# Mutating a nanobody against a putative Se/S carrier protein

The target is a bacterial putative Se/S carrier protein-like domain-containing protein.

Target sequence: MKTTTKECHSTGSYVAIFLSIHYVLKAEQLLKAGGIPLDVVPVPREISGDCGMAITFAPAQLAEVQSILGAADIAIARIFCKEAEGSYREIPWKEQ

Starting nanobody, numbered sequentially along the chain like the target: DVQLQASGGGSVQAGGSLRLSCVASQNLSVTVIRGWYRQVPGSQRERVALIYRGYIDYAGSVEGRFTISRDNAKNSIYLQMNNLKPEDSAVYYCRAAGRNSYWGQGTQVTVSS

Predicted starting complex, target first:
């Protein structure tokens, strides 16, 4: 198993943060239409002190998530990897 | 490469309706996202409607008045535009976005008050 600053372990999860709940709901519906297994969860306190929702998905889904959201012009504001021990590591992410 | 042919634009009085069509030159994968965009001179192109499998989204300014639909047998998407307003006047473009992004040529919609 290898770890990079740009990727998440197969045992971890991506946590995608959006600009608003409006975008979370749109992204959820769009990704579900694409067959992407996901969960909508509260934004972890370690990431933000504000209430909000995030989308989590398995590392194997990242390329398809990027393709679907990019084609729909839905921007991910920030993305983190939830590590196996429960900590969060921010992943470099280019936004439009 | 995929070519998209948009049609159905024209002039109409406020409150009127138009139906835009966009045919693709070949079958497109179900993973391809289709949509309608519009642009007035001097402004950025704005997304009007998007369709992807069972997901549909509209710009707030057109929700309730415009309807996007898809006919996979005809490789086409449509935009039914009802209760048109002068601010809907623009050049309308269709888009197919998957691994690559393809655009149709525009069709002018002009709404008179």
């Amino acid at each position: 198993m290898k770890t990079t600053t740009k990727e998440c372990h197969s045992t971890g999860s991506y946590v995608a943060i959006f600009l608003s709940i409006h975008y979370v709901l749109k992204a959820e519906q769009l990704l579900k239409a694409g067959g992407i297994p996901l969960d909508v969860v509260p934004v972890p306190r370690e990431i933000s002190g504000d209430c909000g929702m995030a989308i989590t998905f398995a590392p194997a889904q990242l390329a398809e998530v990027q393709s679907i959201l990019g084609a729909a012009d839905i921007a991910i504001a920030r993305i983190f990897c939830k590590e196996a021990e429960g900590s969060y590591r921010e992943i470099p992410w280019k936004e439009q | 490469d995929v070519q998209l042919q948009a049609s159905g634009g024209g002039s109409v009085q406020a409150g009127g309706s138009l139906r835009l069509s966009c045919v693709a030159s070949q079958n497109l994968s179900v993973t391809v996202i289709r949509g309608w965009y519009r642009q007035v001179p001097g402004s950025q192109r704005e997304r009007v409607a998007l369709i992807y499998r069972g997901y549909i989204d509209y710009a707030g300014s057109v929700e309730g008045r415009f309807t996007i639909s898809r006919d996979n047998a005809k490789n086409s998407i449509y935009l039914q535009m009802n209760n048109l307003k002068p601010e809907d006047s623009a050049v309308y473009y269709c888009r197919a976005a998957g691994r690559n992004s393809y655009w149709g040529q525009g069709t002018q919609v002009t709404v008179s008050s």

All structures and binding effects described here were predicted by computation, and none was measured in a laboratory.

## Charged contacts of CDR2 and CDR3

Under D57->F, in the binder's CDR2, the interface was predicted to become weaker. D57 had lain against the target's K26 and formed a salt bridge with it. Phenylalanine cannot pair with a lysine's charge in that way, which probably explains the loss. The variant had no reliable pose from which to read new contacts, and the starting sequence remained the working design.

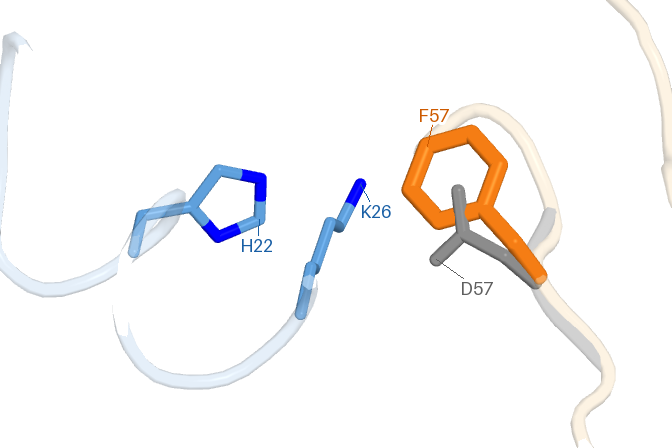
D57->F near target H22 and K26, with the variant laid onto the earlier pose, the old side chain in gray, the new one in orange and target residues in blue. Only one of the repeated predictions is pictured each time, with dashes for its possible hydrogen bonds; only those that persist from model to model count as bonds in the text.

Carrying R95->W in CDR3, the binder was expected to bind the target far less readily. R95 had made a salt bridge with the target's loop residue D73 and a hydrogen bond to the backbone of target A71. No dependable pose emerged, but a rigid, uncharged tryptophan seemed a poor match for a site that offered an acid. The mutation was dropped.

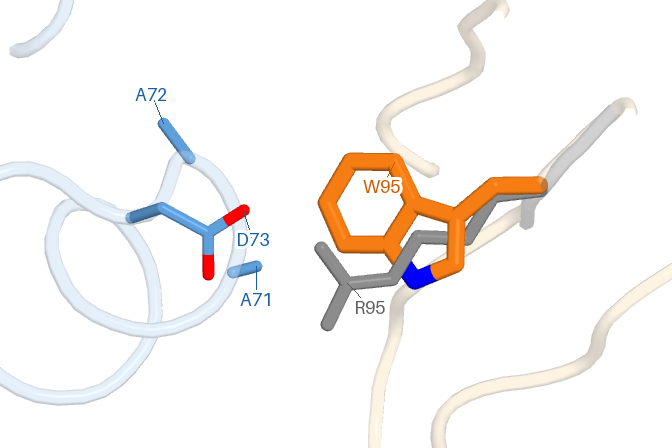
R95->W beside target A71, A72 and D73, with the variant laid onto the earlier pose.

With I33->T in CDR1, Y55->V in CDR2 and R95->K in CDR3, the modelled complex seemed more loosely bound. Binder I33 had rested on the target's I68, A71 and A72, and binder Y55 on its Q29 and L30. The mutations made the first more polar, stripped the ring from the second and changed the charged group facing target D73. The pose was uncertain, no single mutation could be blamed, and the set was discarded.

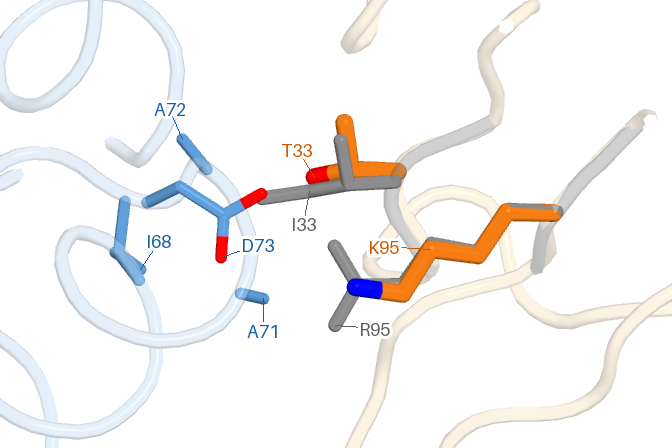
I33->T and R95->K near target I68, A71, A72 and D73, with the variant laid onto the earlier pose.

## CDR2 along the target's K26 to G34 helix

Taken on its own, R53->M in CDR2 appeared to disfavor predicted binding. R53 had hydrogen-bonded to the backbone of target A33 and leaned on target G34, at the end of a helix. Methionine is also long and flexible, but its side chain cannot donate a hydrogen bond. That may have mattered in this design, although the variant could not be placed reliably enough to tell. R53 stayed.

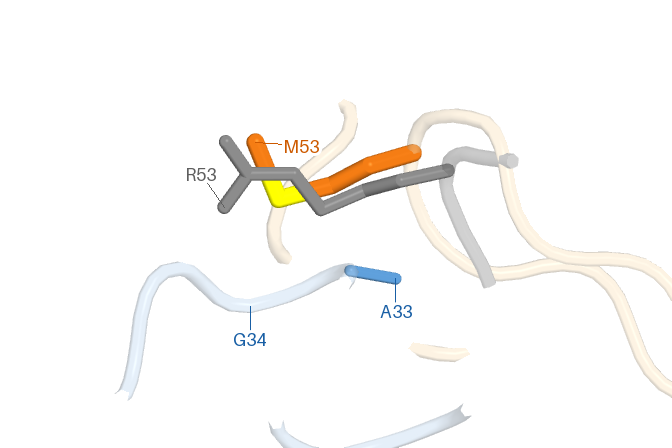
R53->M next to target A33 and G34.

Under Y55->W, the computed interface weakened. The binder's tyrosine had covered target Q29 and L30, a surface of mixed polar and nonpolar character. Tryptophan kept an aromatic face but enlarged it and removed the hydroxyl, and no clear pose resulted. Being aromatic was apparently not enough here, so Y55 was retained.

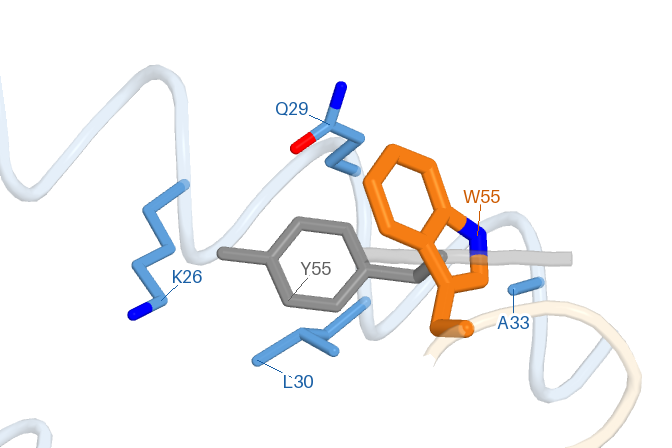
Y55->W alongside target K26, Q29, L30 and A33.

Given Y52->K, Y55->T and Y58->Q, all in CDR2, the binder was predicted to engage the target much less readily. Binder Y52 had spanned the target's L30, A33, G34 and I68, a nonpolar patch shared between two helices, while binder Y58 had no persistent contact. Losing the rings at 52 and 55 and bringing a charge to that patch plausibly undid the packing. With no settled pose, the effects could not be separated, and none of the mutations was kept.

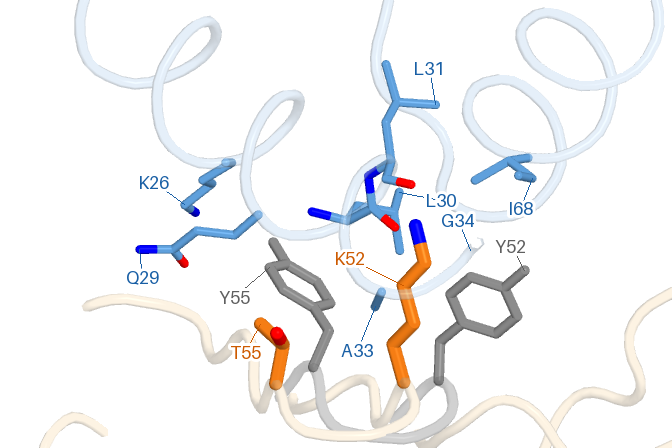
Y52->K and Y55->T near target Q29, L30, A33, G34 and I68, with the variant laid onto the earlier pose.

## CDR1 and the neighboring CDR2 side chains

With I33->V in CDR1, the predicted complex seemed more tightly bound. The binder's isoleucine had touched target I68, A71 and A72, whereas valine, one carbon smaller, touched only A71. The contacts alone did not explain the gain. Perhaps a compact side chain that was still nonpolar let the surrounding residues settle more comfortably against the helix. This variant became the working design.

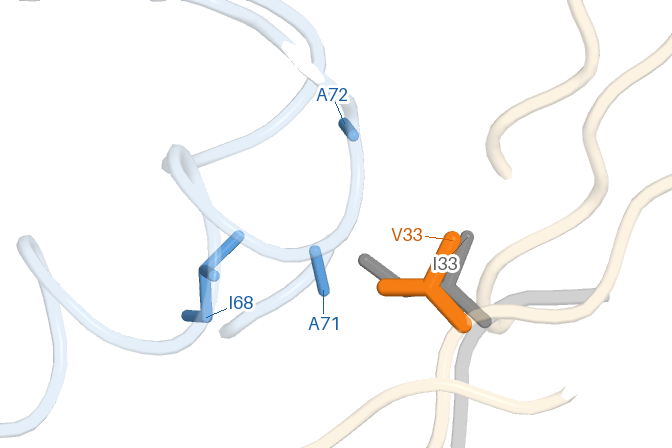
I33->V facing target I68, A71 and A72.

Added alone to that design, R53->Y appeared to work against binding in the prediction. It replaced the flexible, charged side chain that had hydrogen-bonded to the target's A33 backbone with a stiff ring, and the pose became unreliable. In these surroundings, tyrosine apparently did not make up for what arginine had supplied. The working design kept R53.

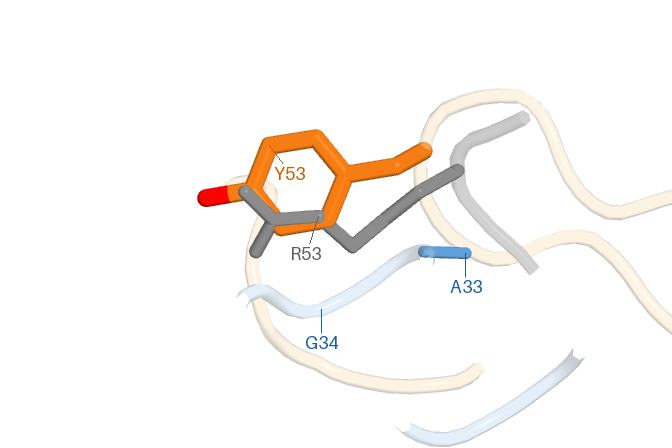
R53->Y by target A33 and G34.

Under Y52->E, the interface was expected to become far weaker. Binder position 52 faced the target's L30, A33, G34 and I68, none of which offers a countercharge. Burying a carboxylate there would mean stripping away its water for little return, while also giving up the ring's broad contact. This was an inference, since the variant found no convincing pose, and it was set aside.

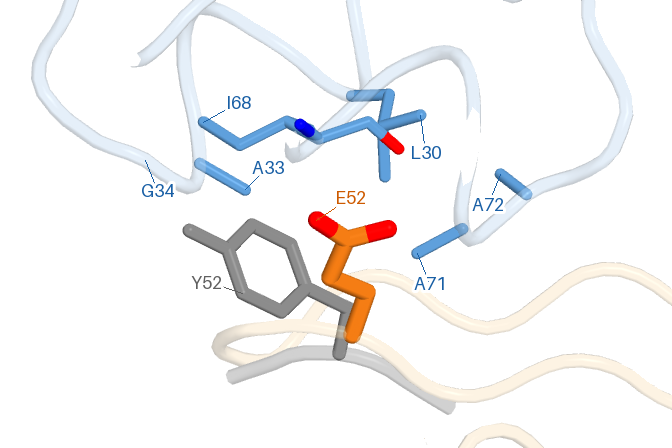
Y52->E among target L30, A33, G34 and I68, with the variant laid onto the earlier pose.

Bearing Y55->N, the modelled binder bound the target much less readily. Asparagine is short and polar, so it probably could not cover target Q29 and L30 as tyrosine had. Its position against the target remained unresolved, and the working design was unchanged.

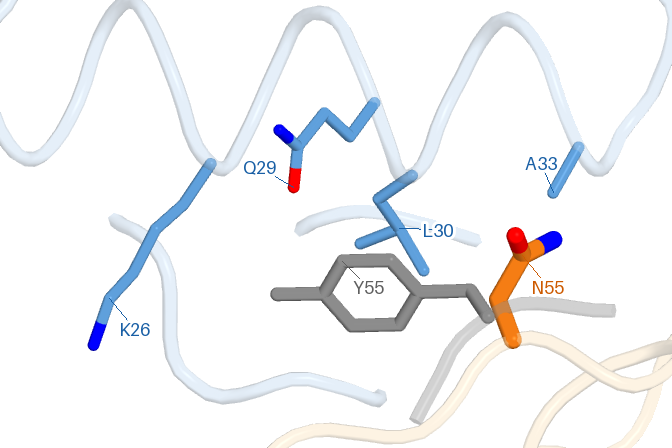
Y55->N near target K26, Q29, L30 and A33, with the variant laid onto the earlier pose.

With Y55->H, the computed complex seemed far more loosely bound, again without a trustworthy pose. Histidine offered target Q29 and L30 a ring, but a smaller and more polar one. Together with the tryptophan and asparagine variants, this suggested that the site suited tyrosine's particular size and shape, and that shrinking it cost more than enlarging it. Y55 stayed in place.

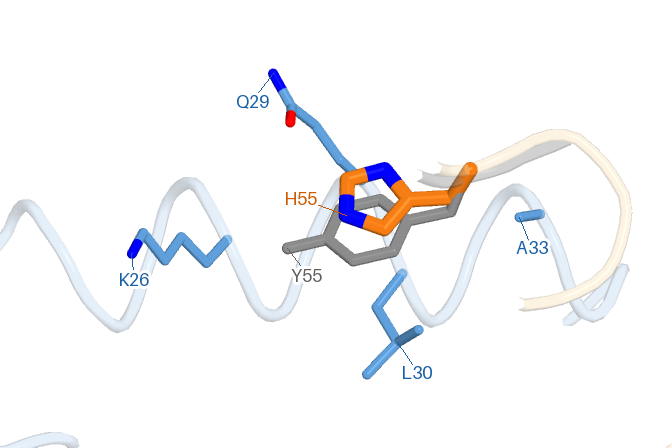
Y55->H near target K26, Q29, L30 and A33, with the variant laid onto the earlier pose.

## CDR3 and CDR2 across the target's helices

Taken on its own, R95->K appeared roughly neutral for predicted binding. Lysine preserved the salt bridge with target D73 but lost the hydrogen bond to the target's A71 backbone. Set beside the tryptophan variant, this implied that the positive charge mattered more than that hydrogen bond. It also cast suspicion on I33->T and Y55->V in the earlier triple variant. With nothing gained, the working design retained R95.

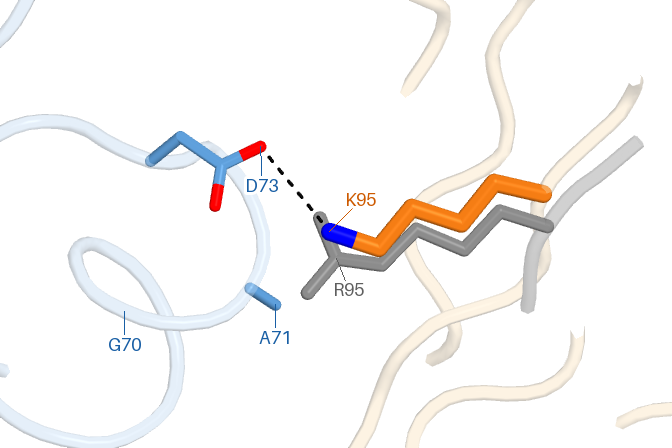
R95->K beside target G70, A71 and D73.

Under R53->F, the predicted interface became much weaker, and no firm pose was found. Like methionine, phenylalanine could not reproduce the arginine's hydrogen bond to the backbone of target A33. It fared worse than tyrosine had in the same design, hinting that a polar tip helped at this helix end. The mutation was not carried forward.

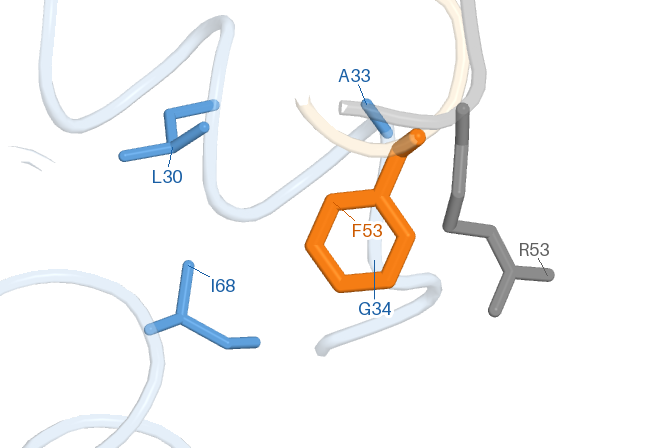
R53->F near target L30, A33, G34 and I68, with the variant laid onto the earlier pose.

Carrying L50->Y and Y52->M in CDR2 and A97->I in CDR3, the binder was predicted to bind far less readily. Binder L50 had sat against target A72, and binder A97 against target A71. Alanines leave a helix surface shallow, so larger side chains opposite them may have held the proteins apart, while methionine gave up the flat ring at 52. The variant lacked a dependable pose to distinguish these explanations, and it was discarded.

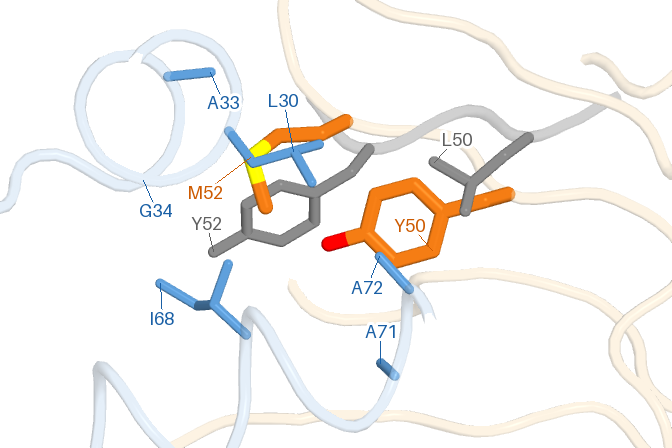
L50->Y and Y52->M near target L30, A33, G34, I68, A71 and A72.

With Y52->F and G54->D in CDR2 and G98->R in CDR3, the modelled complex seemed more tightly bound. Binder G98 had only grazed target S67. Arginine there formed a salt bridge with target E64, hydrogen-bonded to S67 and lay along S67 and I68. Binder F52 kept the ring on target L30, A33 and G34, though it no longer reached I68. Binder D54 just brushed target A33, where glycine had made no lasting contact.

The new arginine contacts were the most visible explanation, but no variant isolated any of these mutations, so the credit belonged to the set. All three entered the working design.

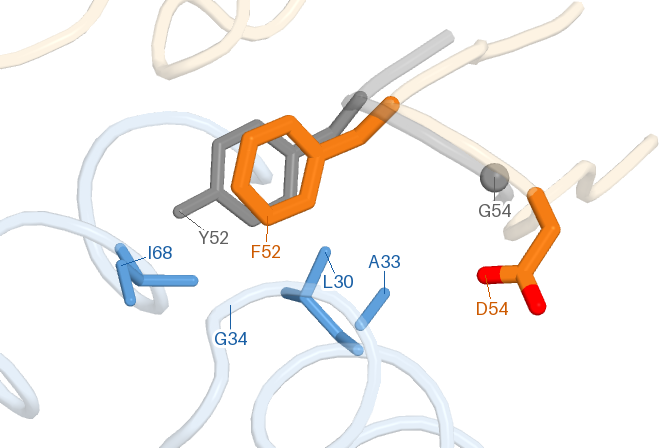
Y52->F and G54->D near target L30, A33, G34 and I68.

As the only new mutation in this design, R53->Y appeared to favor predicted binding. Binder R53 had still hydrogen-bonded to the backbone of target A33 but had ceased to lean on target G34. Tyrosine traded that bond for close contact with both residues, whose small size leaves room for a flat ring. The same mutation had been unfavorable earlier, so its effect depended on context. The new neighbors F52 and D54, or the added grip of R98, may have positioned the loop to use the ring. Y53 was kept.

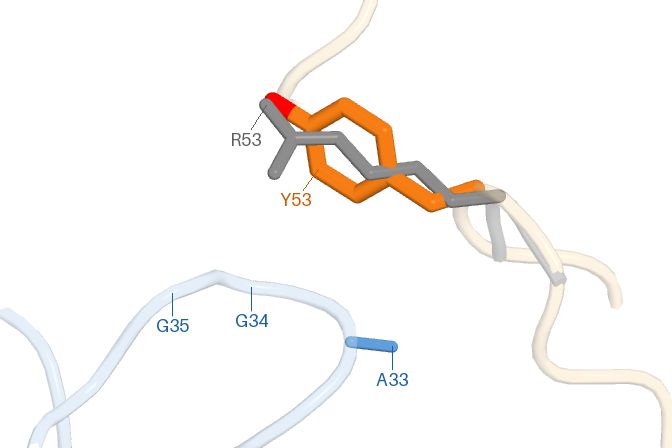
R53->Y against target A33, G34 and G35.

## The interface as a whole

The best design combined I33->V, Y52->F, R53->Y, G54->D and G98->R. It was predicted to bind far better than the starting nanobody, and its interface was modelled with confidence.

Final sequence: DVQLQASGGGSVQAGGSLRLSCVASQNLSVTVVRGWYRQVPGSQRERVALIFYDYIDYAGSVEGRFTISRDNAKNSIYLQMNNLKPEDSAVYYCRAARRNSYWGQGTQVTVSS

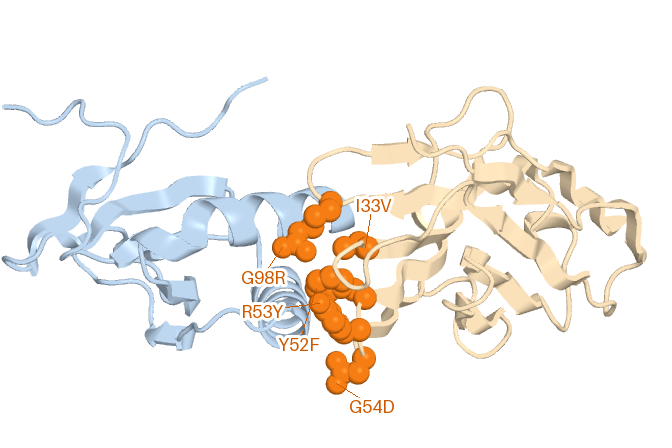
The whole final complex, with the target in pale blue, the binder in pale orange and the side chains that differ from the start as orange spheres.

The predictions favored a nonpolar center surrounded by complementary charges. Aromatic rings at binder positions 52, 53 and 55 covered the target's Q29, L30, A33 and G34, with F52 again reaching target I68 in the final model. Tyrosine was preferred at 55, whereas at 53 it helped only alongside F52, D54 and R98. The binder's V33, L50 and A97 met the target's A71 and A72 with small or medium nonpolar side chains.

Around that center, target K26 paired with an acid at binder position 57. Target D73 was held by the binder's framework residues Y37 and R47 and by a positive charge at 95, either arginine or lysine. Target E64 and S67 were engaged by binder R98 and the unmutated R99.

The predictions argued against replacing the charges at binder positions 57 and 95 with aromatic rings, putting a charge at 52, exchanging Y55, or using methionine or phenylalanine at 53 in the designs where they were tried. Extra bulk at 50 and 97 was also suspect, although it was tested only in combination.